# Mutations in an antibody Fv against a hemerythrin family protein

The target is a hemerythrin family protein from Betaproteobacteria.

Target sequence: MSMMEWNDNLVLGHSRIDADHKRLVGLINQLSDAMAGGKGKNVCGHVLDELIAYTRTHFAMEEQLMATHRYARALDHKTEHAKLVEEVLDFKSKYDAGTVTLSVSLLRFLVEWLTHHILESDKDLAQAIPPG

Starting Fv, with heavy (HC) and light (LC) chains each numbered sequentially: VH: EVQLVESGGGLVKPGGSLKLSCTASGFTFSDYYMSWVRQTPEKRLEWVAFIRYGGSYGYYPDTVKGRFTISRDNAENTLYLQMSSLKSEDTAIYYCARRKGGRFEYWGLGTTLTVSS VL: DIQMTQSPSSLSASLGGRVTITCKASQDVNSFLAWYQHKPGKGPRLLIHYADQLQPGIPSRFSGSGSGRDYSFSISNLEPEDVATYYCLQTFRGYSFGAGTKLELK

All structures and changes in binding described here are predictions, not measurements.

## HC R99->K / LC Q53->R

In the starting design, the first incumbent, HC R99 of CDR-H3 forms a salt bridge with target E120, and LC Q53 of CDR-L2 rests against target R108. The mutant is strongly disfavored by the calculation. It cannot be placed reliably on the target, so its contacts are unknown. An arginine beside target R108 could cause repulsion, but the mutations cannot be judged separately.

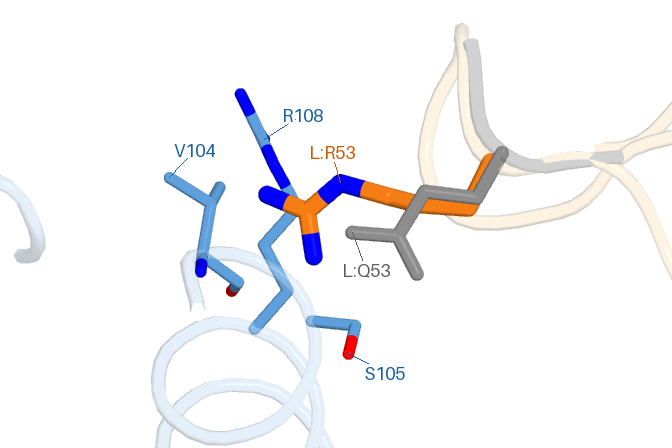
LC Q53->R, overlaid on the incumbent's pose near target V104, S105 and R108, with the old side chain gray, the new one orange and target residues blue. Dashes in these pictures mark polar contacts in a single prediction; the discussion ignores those that don't recur across predictions.

## HC G101->L

HC G101 in CDR-H3 only grazes target E112 and H116. The mutant is predicted to bind more tightly and becomes the incumbent. The leucine lies against target F109, E112 and W113, and its backbone hydrogen-bonds to H116. LC Y50 and LC T91 also gain contacts nearby. The benefit probably comes from covering an aromatic patch that glycine, lacking a side chain, leaves open.

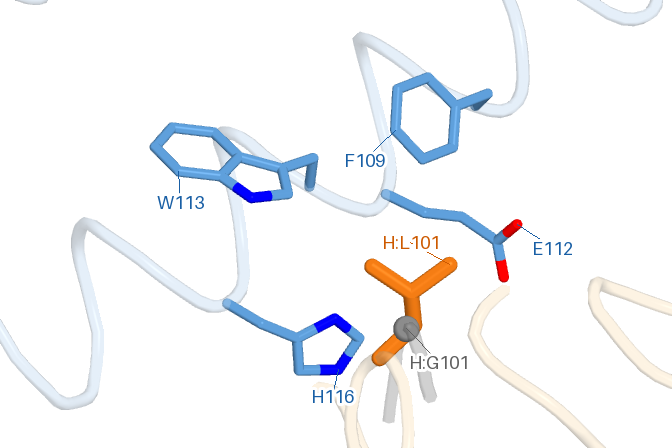
HC G101->L with target F109, E112, W113 and H116.

## HC F50->R / LC T91->Q / LC R93->L

HC F50 in CDR-H2 has marginal contact with target E120. In CDR-L3, LC T91 hydrogen-bonds to target H116 and LC R93 skims target N9. Predicted binding is essentially unchanged, and the incumbent stays. HC R50 pairs with target E120 and LC L93 meets target N9 and L119, but LC Q91 keeps no stable contact. Gains and losses may cancel.

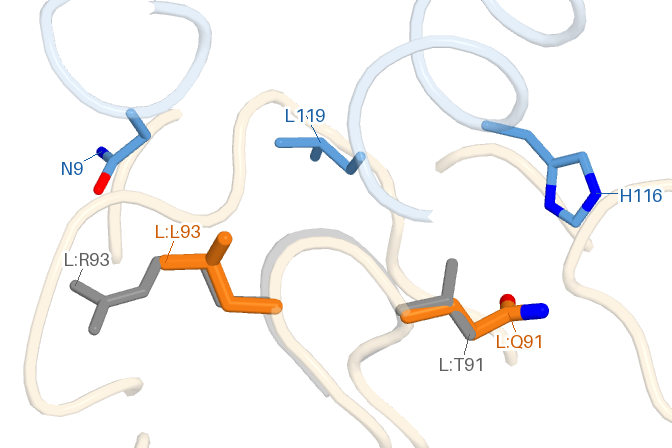
LC R93->L and LC T91->Q with target N9, H116 and L119.

## HC Y57->N

HC Y57 in CDR-H2 leans on target A72 and R73. The calculation shows no clear preference, so tyrosine is retained. Asparagine still contacts target R73 and adds a hydrogen bond to D124, but HC Y59 loses its hold on target R73 as neighboring contacts shift. This looks like an exchange of comparable interactions.

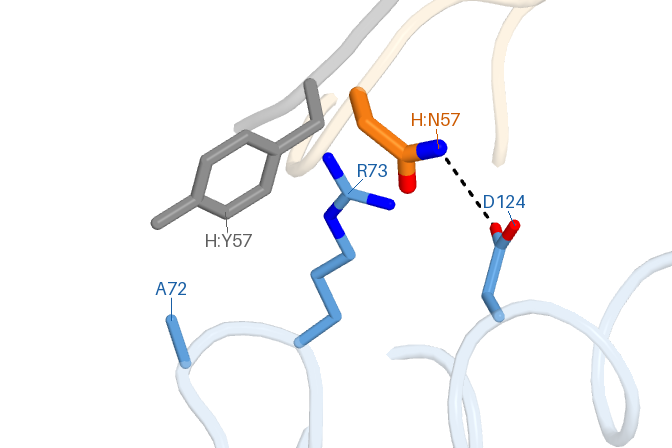
HC Y57->N with target A72, R73 and D124.

## HC S56->D / LC Q53->D

HC S56 in CDR-H2 just reaches target D76, while LC Q53 lies against target R108. The mutant is predicted to bind far more weakly and is discarded. No dependable binding geometry emerges, leaving no contacts to explain the result. Repulsion between HC D56 and target D76 is only a possibility.

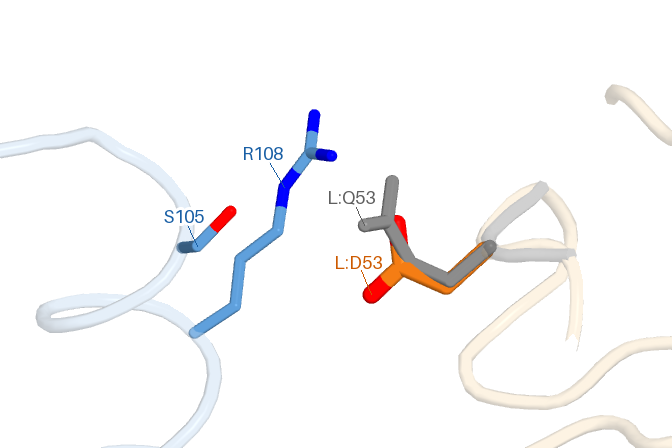
LC Q53->D, overlaid on the incumbent's pose, with target S105 and R108.

## HC Y57->N / HC G102->P / LC D52->S

HC Y57 contacts target A72 and R73, HC G102 in CDR-H3 brushes target H116, and LC D52 in CDR-L2 forms a salt bridge with target R108. The combination is expected to hurt binding and is not kept. HC N57 behaves as before, and HC P102 meets target E112 and H116, but LC S52 disengages and HC L101 loses target F109. Since the asparagine alone is neutral, the lost salt bridge or the rigid proline is the likelier cause.

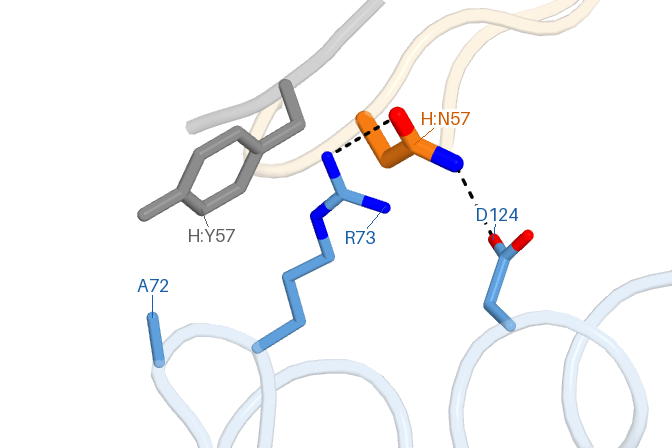
HC Y57->N in the triple mutant, with target A72, R73 and D124.

## HC Y33->E / LC R93->L

HC Y33 in CDR-H1 hydrogen-bonds to target E80, and LC R93 makes glancing contact with target N9. The pair is favored by the calculation and carried forward. LC L93 settles against target L119, a plausible hydrophobic gain. HC E33 sits near target E80 and E120, which would ordinarily repel it, yet HC R52 gains a salt bridge to target E80, and HC D31 and HC Y53 gain backbone hydrogen bonds. These additions may outweigh the repulsion and some lost HC L101 contacts, though neither mutation can be credited alone.

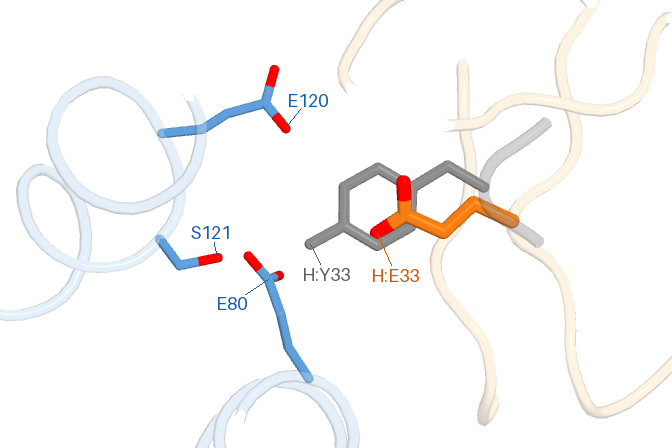
HC Y33->E with target E80, E120 and S121.

## HC S56->D / HC G102->L

HC S56 now has no persistent target contact, and HC G102 lightly touches target H116. Weaker binding is predicted, so the incumbent stands. HC D56 scarcely reaches target D76. HC L102 contacts target H116 and E120, while HC L101 gives up target H116 and regains F109. The adjacent leucines may compete for space, although the aspartate could also contribute.

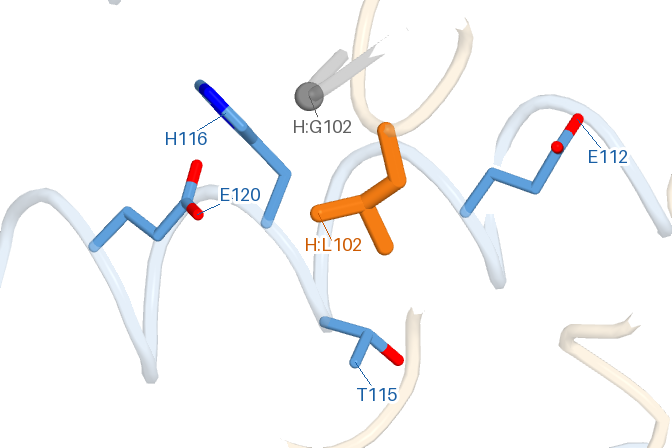
HC G102->L with target E112, T115, H116 and E120.

## HC G102->L / LC Y95->R

HC G102 sits at the edge of target H116, and LC Y95 in CDR-L3 hydrogen-bonds to target E120. This mutant is expected neither to help nor to hurt, and is not adopted. HC L102 engages target E112, T115 and H116, and LC R95 forms a salt bridge with target E120. Meanwhile HC L101 loses target H116 and HC Y53 loses target D76. The new charge pair may offset a cost of the leucine.

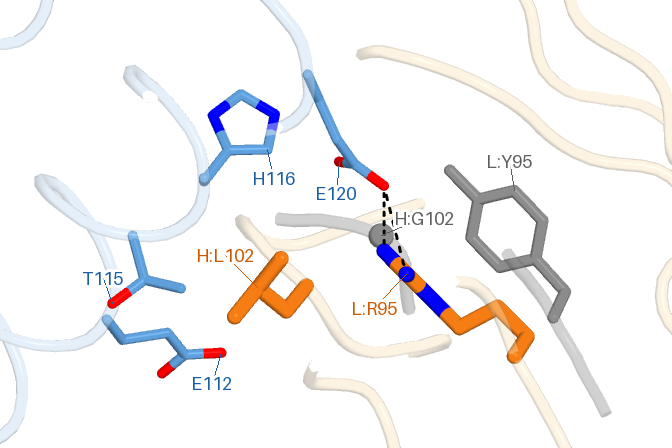
HC G102->L and LC Y95->R with target E112, T115, H116 and E120.

## HC G102->S / LC F32->S / LC D52->M

HC G102 grazes target H116, LC F32 in CDR-L1 covers target E112 and T115, and LC D52 pairs with target R108. The calculation heavily disfavors the mutant, which is dropped. HC S102 hydrogen-bonds to target H116 and E120, but LC Y95 loses its bond to that glutamate. LC S32 hardly reaches target T115, and LC M52 offers target R108 only uncharged contact. Losing both aromatic packing and a salt bridge probably outweighs the new hydrogen bonds.

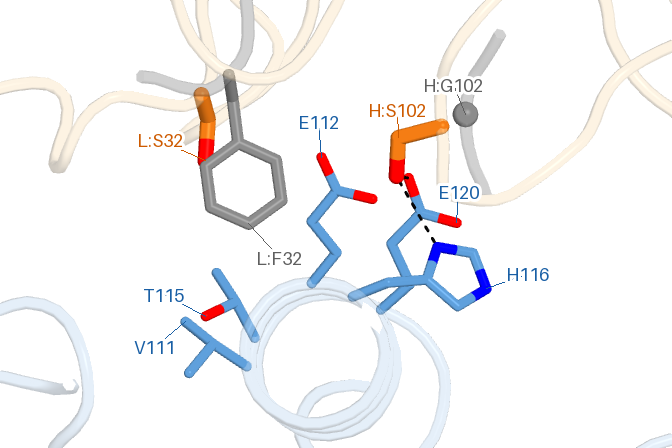
LC F32->S and HC G102->S with target V111, E112, T115, H116 and E120.

## HC G55->L / HC Y59->V / LC L93->S

In CDR-H2, HC G55 skims target D76 and HC Y59 hydrogen-bonds to target R73 and D124. LC L93 rests on target L119. Binding is predicted to be much weaker, and the incumbent remains. HC L55 reaches target L75 and D76, but HC V59 and LC S93 both lose steady contact. The smaller side chains apparently cannot span the gap, and replacing glycine may also strain the loop.

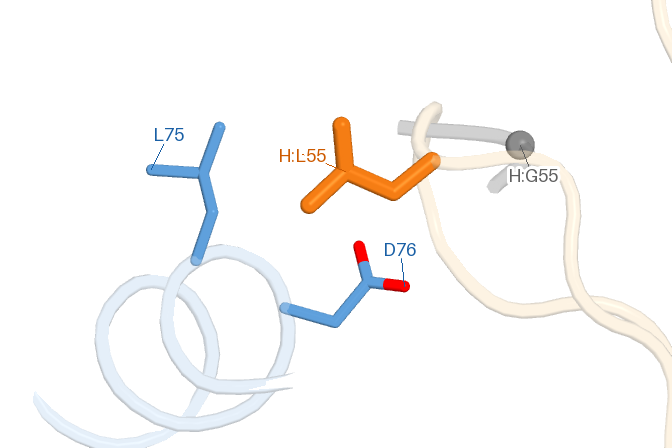
HC G55->L with target L75 and D76.

## HC G102->L

HC G102, with its faint contact to target H116, is now mutated alone. The mutation is expected to hurt, so glycine stays. Leucine presses against target H116, but HC L101 loses target E112 and HC Y53 loses its backbone hydrogen bond to target D76. Bulk here seems to disturb existing contacts. The neutral result with LC Y95->R added therefore suggests that the arginine compensates.

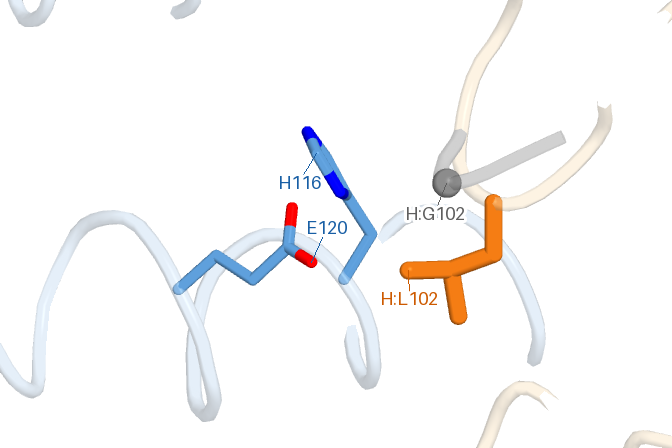
HC G102->L with target H116 and E120.

## HC S56->D / LC Q53->D / LC Y95->R

HC S56 lacks a stable partner, LC Q53 now only brushes target S105 and R108, and LC Y95 hydrogen-bonds to target E120. The mutant is predicted to bind more tightly and replaces the incumbent. LC D53 forms a salt bridge with target R108, as does LC R95 with target E120, while HC D56 stays unengaged. HC L101 recovers target F109. Charge complementarity is the likely benefit. The same two aspartates are strongly disfavored in an earlier background, so their effect appears to depend on the surrounding mutations.

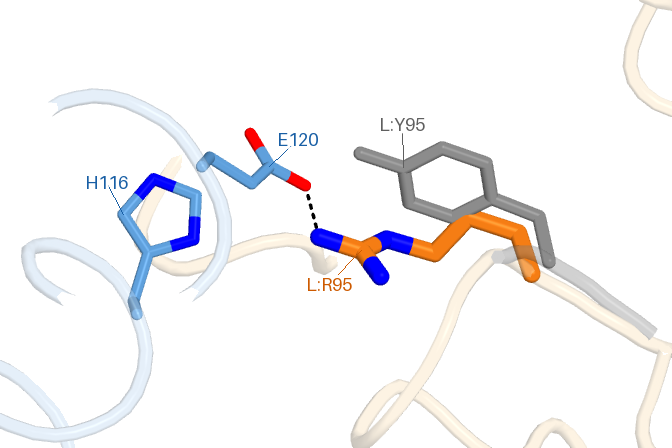
LC Y95->R with target H116 and E120.

## LC D53->E

LC D53 forms a salt bridge with target R108. Predicted binding is about the same with glutamate, and aspartate is kept. The longer side chain preserves the bridge and adds a hydrogen bond to target S105, suggesting that charge matters more here than reach.

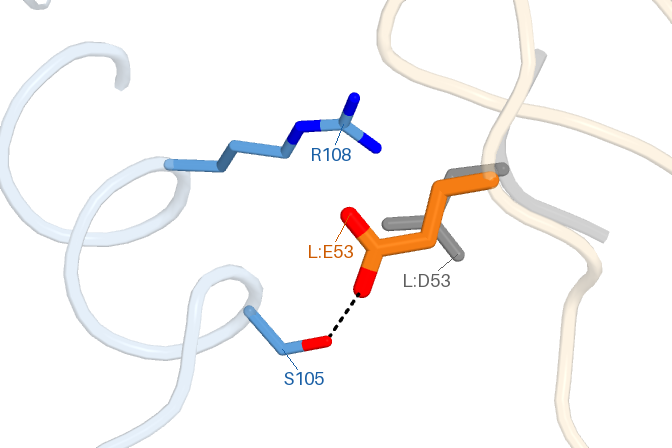
LC D53->E with target S105 and R108.

## HC R99->K / HC L101->G

HC R99 pairs with target E120, and HC L101 covers target F109, E112, W113 and H116. The mutant is disfavored by the calculation and set aside. Lysine maintains the salt bridge, whereas glycine retains only a trace of contact with target H116. Lost leucine packing is the likelier cause, consistent with the earlier single mutation, though a cost from lysine is not excluded.

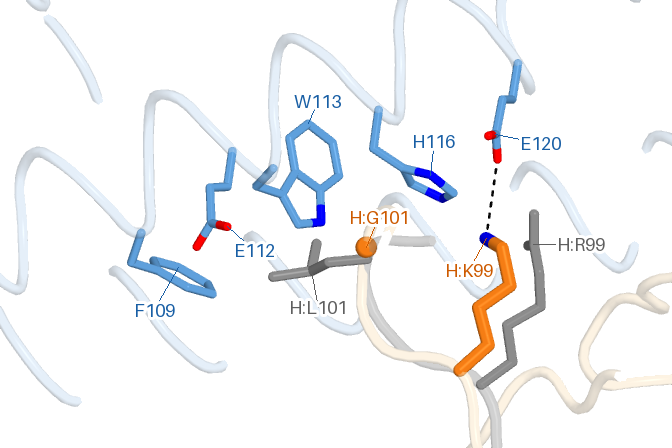
HC L101->G and HC R99->K with target F109, E112, W113, H116 and E120.

## HC Y33->E / HC S56->D / HC G101->L / LC Q53->D / LC R93->L / LC Y95->R

The best design carries these six mutations. It is predicted to bind far more tightly than the starting Fv, and its interface is modelled with confidence.

Final sequence: VH: EVQLVESGGGLVKPGGSLKLSCTASGFTFSDYEMSWVRQTPEKRLEWVAFIRYGGDYGYYPDTVKGRFTISRDNAENTLYLQMSSLKSEDTAIYYCARRKLGRFEYWGLGTTLTVSS VL: DIQMTQSPSSLSASLGGRVTITCKASQDVNSFLAWYQHKPGKGPRLLIHYADDLQPGIPSRFSGSGSGRDYSFSISNLEPEDVATYYCLQTFLGRSFGAGTKLELK

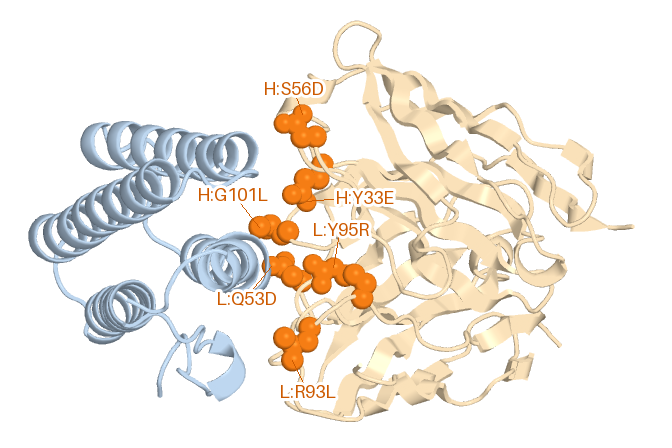
The final complex, with the target pale blue, the binder pale orange and side chains that differ from the start as orange spheres.

The predictions favor hydrophobic packing on the target's helical surface, flanked by complementary charges. The clearest evidence supports leucine at HC 101, against target F109 and W113. Aromatic LC F32 and LC F92, with aliphatic LC L93, extend the packing across target V111, T115 and L119. Acidic residues at LC 52 and 53 suit target R108, while arginines at HC 99 and LC 95 suit target E120, and HC R103 pairs with target E112. On the neighboring helix, HC D31 pairs with target K83 and HC R52 with target E80. Tyrosines at HC 53, 57 and 59 pack along the target from A72 to K83. HC E33 and HC D56 have no separately established benefit.

The predictions argue against bulk at HC 102 and, less directly, against combinations that remove the LC 52 charge or shrink LC 32, LC 93 or HC 59. Added contacts tend to bring no predicted gain when they displace useful ones nearby.